Q: The target is a putative bacterial pterin-4-alpha-carbinolamine dehydratase: MQKLNLTQIKKDLNDLPGWDFTNESIHKDLSFDSYLDGIAFVSQLAIKAEEHNHHPDLTVGWCKVGVTFTTHDAGGVTANDIIMAKEVEQILNE

The starting nanobody, numbered sequentially like the target, is: QVQLVESGGGLAQAGGSLRLSCAASGRTRATLNAAWFRQPPGKEREFVAAGDWSRGSTYYADSVKGRFTISRDNAKNTVYLQMNSLKPEDTAVYYCAAVNASWSDSPNQYQYWGQGTQVTVSS

Folding the sequences together gives this model.
């Protein structure tokens, strides 16, 4: 899997509001009206992560979820990370 | 999808007040944080106010701090901008914006936008 350069990452992130590139990763902070809404989102994302065999690092706080994708073997962001960020957006728009 | 519709604009005199409303329809799973931007005649869109509802925090541009208040009514799925002590320089098209992420003072970080409502403040 090939690491994307900064130009390509910025182009891909133009269509992904709230996703930032930092530390060779892409990241989005999400807020929810309740703690359990955040947990439900995490459960749905976990299903997609298993289907794609590409998993996020997650932080779960009070009514907040942080989602981070990177491809460890590539040392940075790949197309698989962008695909997973799009899956996050699809879950959120349901 | 989420759709935003602003209302409450119009003509006011300097020193007066207006309250803008932003009604949201549709659903998203994450909390939508909301902001108001404005575009004065012949100028670029600028930040006015933002609410980060999960934190319970509000943020304001220096030019409106102390005069404007952002709030929401969850039951009505509506965000408000109370504008007091209006000045002619507040004349602009006011836009409601929303995002399912942390608040920002940058317009390109917002996913959903209303069509805008005109506010005109006469001297």
């Amino acid at each position: 899997m090939q690491k994307l350069n900064l130009t390509q990452i910025k182009k891909d992130l133009n269509d992904l509001p709230g996703w930032d590139f930092t530390n060779e990763s892409i990241h989005k902070d999400l807020s929810f009206d309740s703690y359990l809404d955040g947990i439900a989102f995490v459960s749905q994302l976990a299903i997609k992560a298993e289907e794609h065999n590409h998993h996020p690092d997650l932080t779960v706080g009070w009514c907040k979820v942080g989602v981070t994708f990177t491809t460890h073997d590539a040392g940075g962001v790949t197309a698989n990370d962008i695909i997973m960020a799009k899956e996050v957006e699809q879950i959120l728009n349901e | 999808q989420v759709q935003l519709v602003e209302s409450g604009g119009g003509l006011a005199q300097a020193g007066g007040s207006l309250r803008l409303s932003c009604a949201a329809s549709g659903r998203t799973r994450a909390t939508l944080n909301a902001a108001w931007f404005r575009q004065p005649p012949g100028k670029e869109r600028e930040f006015v106010a933002a609410g980060d509802w999960s934190r319970g925090s509000t943020y304001y541009a220096d030019s409106v701090k102390g005069r404007f208040t952002i709030s929401r009514d969850n039951a009505k799925n509506t965000v408000y901008l109370q504008m007091n002590s209006l000045k002619p320089e507040d004349t602009a098209v006011y836009y409601c914006a929303a995002v399912n992420a942390s608040w920002s003072d940058s317009p390109n970080q917002y996913q959903y936008w209303g069509q805008g409502t005109q506010v005109t403040v006469s001297s």

A: All structures and binding effects here are computed predictions, not measurements.

Q: Binder Ser54, in CDR2, has no reliable contacts because the starting design cannot be placed confidently. Can I order S54T without losing binding?

A: Yes, predicted binding holds about steady. The pose stays uncertain, so an extra methyl group alone seems to do little. The start remains the working design.

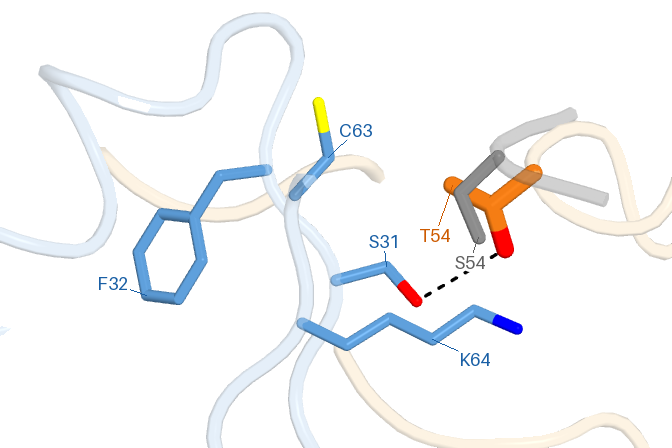
S54T near target Ser31 and Lys64, with the old side chain gray, the new one orange and target residues blue. Dashes in these pictures mark polar contacts in a single prediction; the text goes by what most predictions agree on, which may be fewer bonds.

Q: Binder Thr31, in CDR1, also lacks reliable contacts. What is the binding consequence of T31K/S54T?

A: Enhanced predicted binding, and this becomes the working design. Lys31 forms a backbone-to-backbone hydrogen bond with target Ser31 and lies against Ser31, Phe32 and Asp33. Binder Thr54 also rests on Ser31. Since S54T alone changed little, the lysine probably makes the difference, its long, positive side chain suiting a strand that leads to an aspartate.

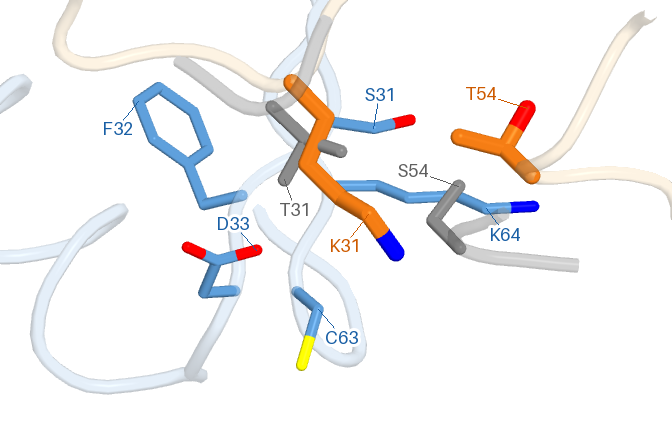
T31K/S54T with target Ser31, Phe32, Asp33 and Lys64.

Q: In CDR1, Arg29 packs against and hydrogen-bonds to target Ile91 and Leu92, and forms a salt bridge with Glu94. Binder Ala30 grazes target Leu30 through Phe32, and Leu92. How does R29I/A30Y affect complex formation?

A: It is predicted to be strongly disfavoured, so the working design stands. No dependable pose remains. Isoleucine cannot make the salt bridge and tyrosine may crowd the interface, but their effects cannot be separated.

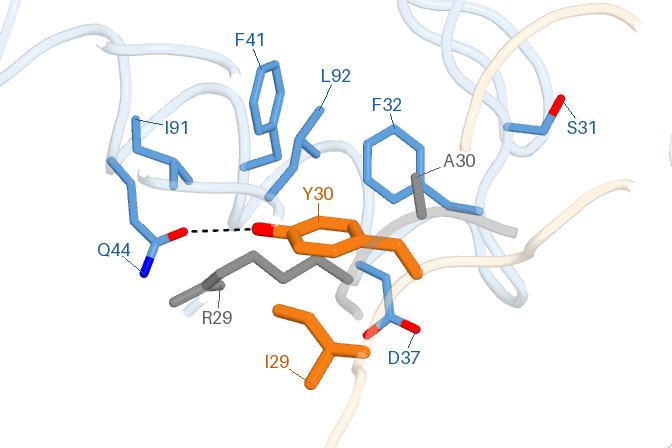
R29I/A30Y with target Phe32, Gln44, Ile91 and Leu92.

Q: In CDR3, Ala101 sits against target Gly18, and Tyr110 brushes target Pro17. Could A101L/Y110K boost binding?

A: No, predicted binding falls sharply, and both edits are dropped. The binder's placement becomes uncertain. Leucine may be too large so close to the target's loop, though losing the aromatic ring at 110 could also matter.

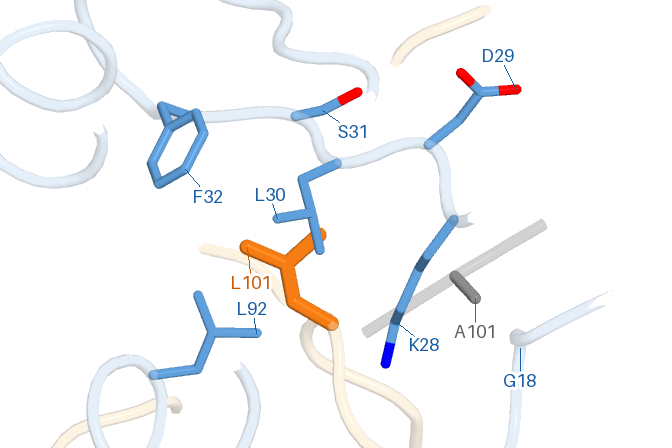
A101L laid onto the earlier design's pose, with target Gly18, Lys28 and Asp29.

Q: Besides Arg29's grip on the target's C-terminal end, CDR3 makes hydrogen bonds from Asn100 to target Lys28, Gln109 to the Gly18 backbone, and Tyr112 to Asn93. Can I order R29L/N100Q/Q109M/Y112Q and keep binding?

A: No, binding is expected to drop steeply, so none is kept. There is no trustworthy pose. Leucine and methionine lack the polar groups they replace, and the glutamines differ in reach from their predecessors, so several anchors may fail together.

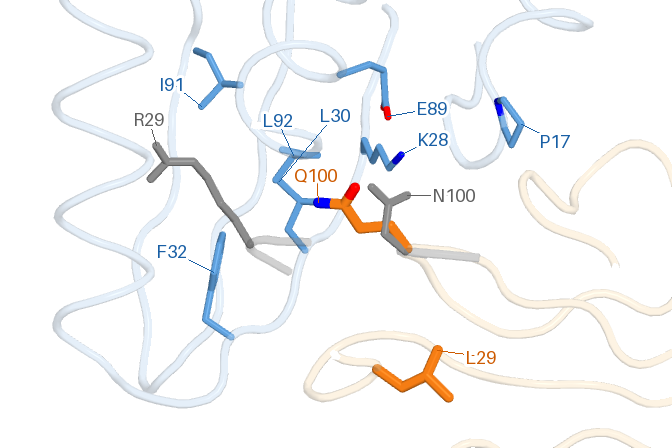
N100Q/R29L laid onto the earlier design's pose, with target Lys28, Glu89, Ile91 and Leu92.

Q: Binder Ala30 lightly touches the target around Phe32, while Lys31 pairs with target Ser31 and reaches Asp33. What does A30P/K31R do to binding?

A: Predicted binding is greatly reduced, and the working design stays. The pose is no longer reliable. Proline restricts the backbone and might distort the neighbouring strand pairing, although this pair of edits cannot establish that.

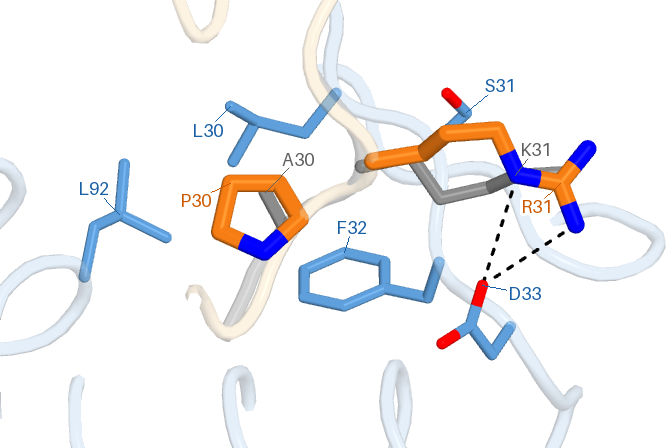
A30P/K31R with target Ser31, Phe32, Asp33 and Leu92.

Q: With Lys31 still along target Ser31 to Asp33, and Ala101 against target Gly18, how does K31R/A101G affect complex formation?

A: It is predicted to be about unaffected, and the edits are not kept. Arg31 preserves the backbone bond and forms a salt bridge with target Asp33, while Gly101 skims target Lys28 and Asp29. Binder Arg55 gains a salt bridge to Asp29 and Val99 meets target Pro17, but binder Thr28 and Gln111 lose hydrogen bonds, perhaps cancelling the gains. Arginine's tolerance here makes proline the likelier problem in the previous design.

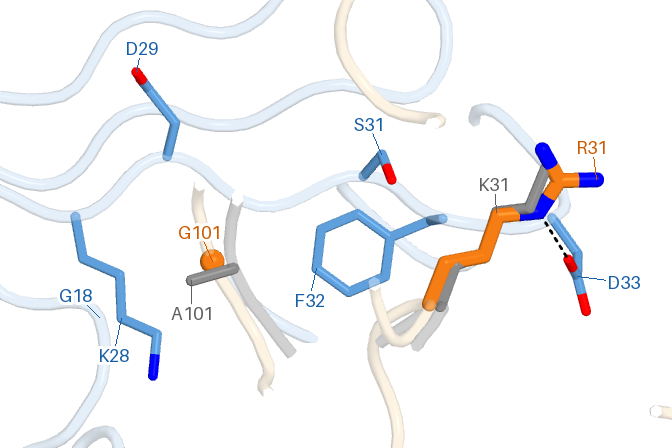
K31R/A101G with target Lys28, Asp29, Ser31 and Asp33.

Q: In CDR1, Thr28 hydrogen-bonds to the target's Leu92 backbone. In CDR2, Arg55 has no consistent contact. Could T28W/R55K strengthen binding?

A: Yes, predicted binding improves, giving a new working design. Trp28 only grazes target Leu92, Lys55 has no lasting contact, and binder Thr54 stops packing against target Ser31. These contacts do not explain the gain.

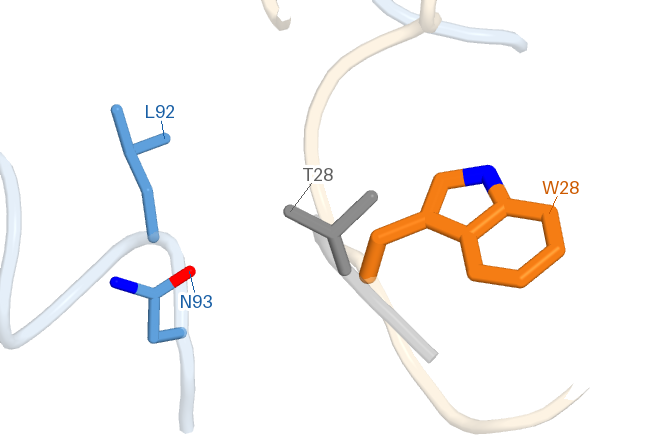
T28W with target Leu92 and Asn93.

Q: Binder Ala30 now rests on target Phe32, and Thr54 hydrogen-bonds to target Ser31. Can I order A30V/T54D without worrying about binding?

A: No, a large loss is predicted, so neither edit stays. Val30 contacts target Phe32 and Leu92, and Asp54 forms a salt bridge with target Lys64. However, the Ser31 bond goes, and binder Arg29 loses its hydrogen bonds to target Ile91 and Leu92. Valine may displace Arg29, or aspartate may sit poorly near target Asp29.

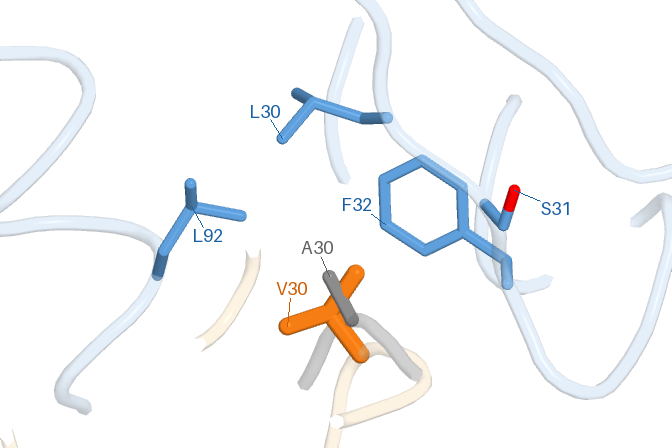
A30V with target Leu30, Ser31, Phe32 and Leu92.

Q: Binder Asn100 hydrogen-bonds to target Lys28 and Glu89, and Tyr112 to target Asn93. What is the binding consequence of N100K/Y112L?

A: Much weaker predicted binding, so the working design is unchanged. No convincing pose emerges. Leucine lacks tyrosine's hydroxyl, and lysine cannot copy asparagine's bonding, but either change might depend on its neighbours, and neither can be blamed alone.

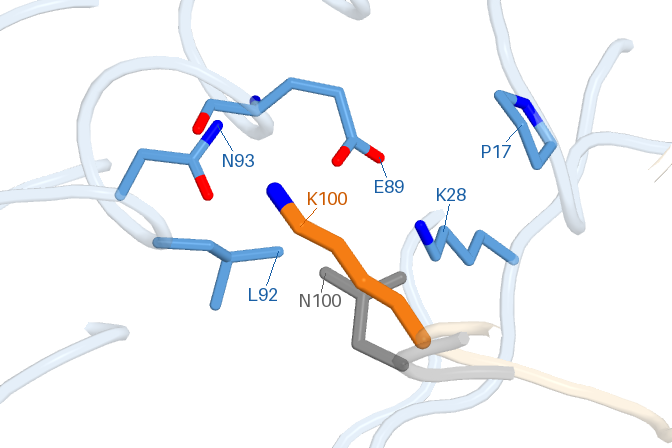
N100K laid onto the earlier design's pose, with target Lys28, Glu89, Leu92 and Asn93.

Q: Neither Ser102 nor Asp105 in CDR3 consistently touches the target. How does S102G/D105S affect complex formation?

A: It is predicted to be favoured, and both edits join the working design. Neither new residue makes steady contact, but binder Val99 now meets target Pro17, Ala101 meets Lys28, and Gln109 bonds to the Asn14 backbone. Binder Arg29, Ala30 and Gln111 each give up some contact. Added flexibility or the removed charge may let CDR3 settle differently.

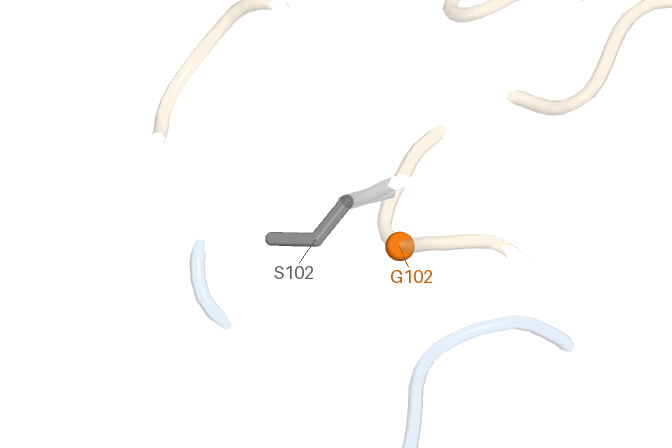
S102G, with no target residue close enough to draw.

Q: Binder Trp28 now brushes target Asp33, Val99 rests on Pro17, Asn100 bonds to Lys28 and Glu89, and Ala101 lies against Lys28. Could W28T/V99I/N100K/A101G boost binding?

A: Yes, binding is predicted to rise, and all four carry forward. Thr28 has no steady contact, and Ile99 stays on target Pro17. Lys100 bonds through its backbone to target Lys28, lies against Leu92, and hydrogen-bonds to Asn93 and the Leu92 backbone. Gly101 skims the target's nearby loop and strand. Binder Ala30, Thr54 and Gln109 gain contacts, while Arg29 stops packing on Leu92.

Lysine's positive charge plausibly suits the end of the target's helix. Its earlier setback may therefore reflect Y112L or different neighbours, though no single edit earns the credit here.

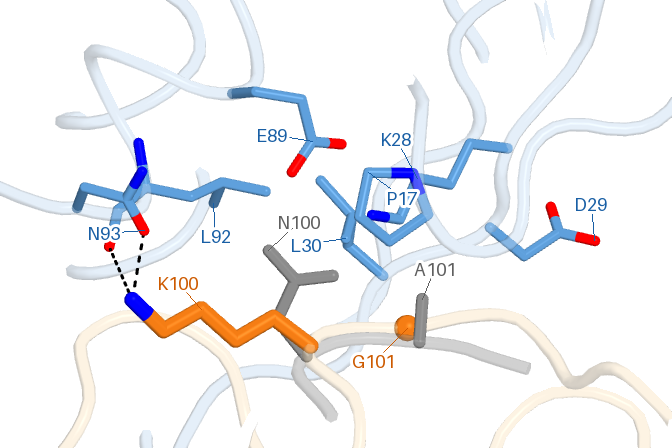
N100K/A101G with target Pro17, Lys28, Leu92 and Asn93.

Q: Binder Thr54 packs against target Asp29 and Lys64 and hydrogen-bonds to Ser31 and Lys64. Gln109 rests on target Pro17 and bonds to the Leu13 and Gly18 backbones. Can I order T54I/Q109R and retain binding?

A: No, predicted binding drops heavily, and the edits are discarded. The pose becomes unreliable. Isoleucine lacks threonine's hydroxyl, and arginine is longer than glutamine and charged, so either could disrupt a close polar fit.

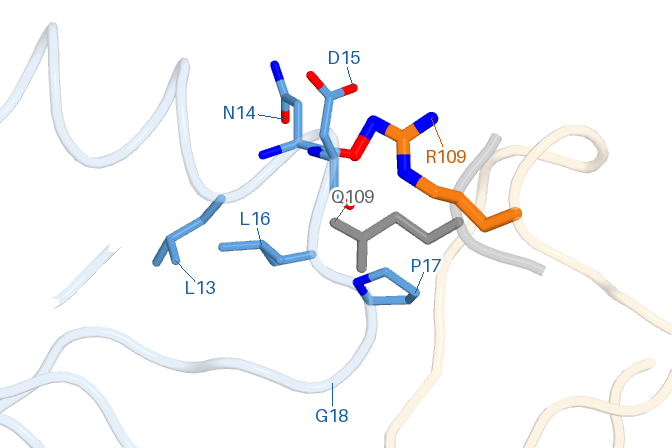
Q109R with target Leu13, Asn14, Pro17 and Gly18.

Q: Binder Lys55 just reaches target Asp29. What does K55E do to binding?

A: Predicted binding is greatly reduced, so lysine stays. Glu55 puts a negative charge beside target Asp29, and binder Gln109 loses its packing on Pro17. Repulsion is the likely cause, showing that even a faint contact can constrain charge.

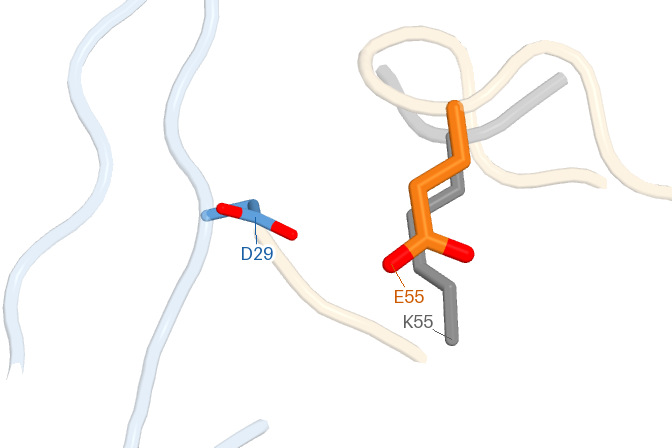
K55E with target Asp29.

Q: Binder Lys31 pairs with target Ser31 and lies against Phe32, while Lys55 grazes Asp29. How does K31V/K55H affect complex formation?

A: It is predicted to be strongly disfavoured, and the working design stands. Val31 keeps the same contacts and His55 hydrogen-bonds to target Asp29, though binder Ala30 leaves Phe32. The contacts hardly explain so large a drop. Losing positive charge near target Asp29 and Asp33 may be responsible.

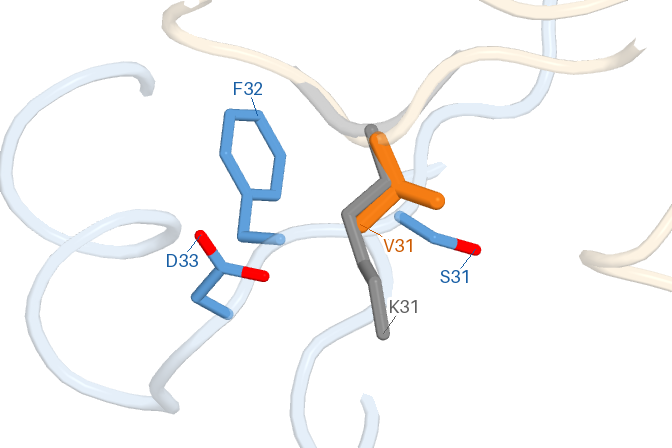
K31V with target Ser31, Phe32 and Asp33.

Q: Binder Ala34, in CDR1, has no consistent target contact. Could A34N improve binding?

A: Yes, an improvement is predicted, and the edit is kept. Asn34 makes no steady contact either, so the contacts offer no explanation. It might influence how the binder's loops sit.

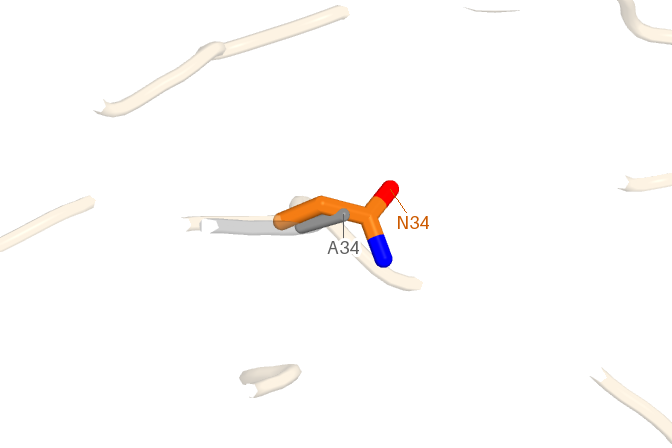
A34N, with no target residue close enough to draw.

Q: Which design is best overall?

A: That last one, with a confidently modelled interface and far better predicted binding than the start. It carries T31K/A34N/S54T/R55K/V99I/N100K/A101G/S102G/D105S.

Its sequence is: QVQLVESGGGLAQAGGSLRLSCAASGRTRAKLNNAWFRQPPGKEREFVAAGDWTKGSTYYADSVKGRFTISRDNAKNTVYLQMNSLKPEDTAVYYCAAIKGGWSSSPNQYQYWGQGTQVTVSS

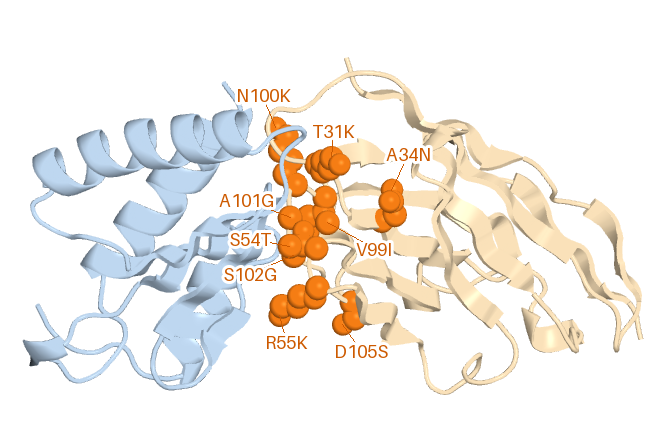
The final complex, with the target pale blue, the binder pale orange and side chains that differ from the start as orange spheres.

Q: What does this target want from a binder?

A: The predictions favour a largely polar grip on three areas. Along the target's Lys28 to Asp33 stretch, they favour a long, positive residue at binder position 31 with its backbone paired to Ser31, and a small alanine at 30 against Phe32. Threonine at 54 links target Ser31 and Lys64, and a positive residue at 55 suits Asp29.

Around the target's C-terminal end, binder Arg29 reaches Gln44, the Ile91 backbone and Glu94, while Lys100, with Gly101 beside it, links Lys28 to Asn93. At the target's Pro17 loop, binder Ile99 and Gln111 provide packing, and Gln109 bonds to the Leu13 and Gly18 backbones. Asn34 and the Gly102/Ser105 pair seem to help indirectly.

The clearest thing to avoid is negative charge at binder position 55. Evidence from combined edits also argues against bulk or proline at 30, leucine at 101, valine at 31, aspartate or isoleucine at 54, and replacing Arg29, Gln109 or Tyr112.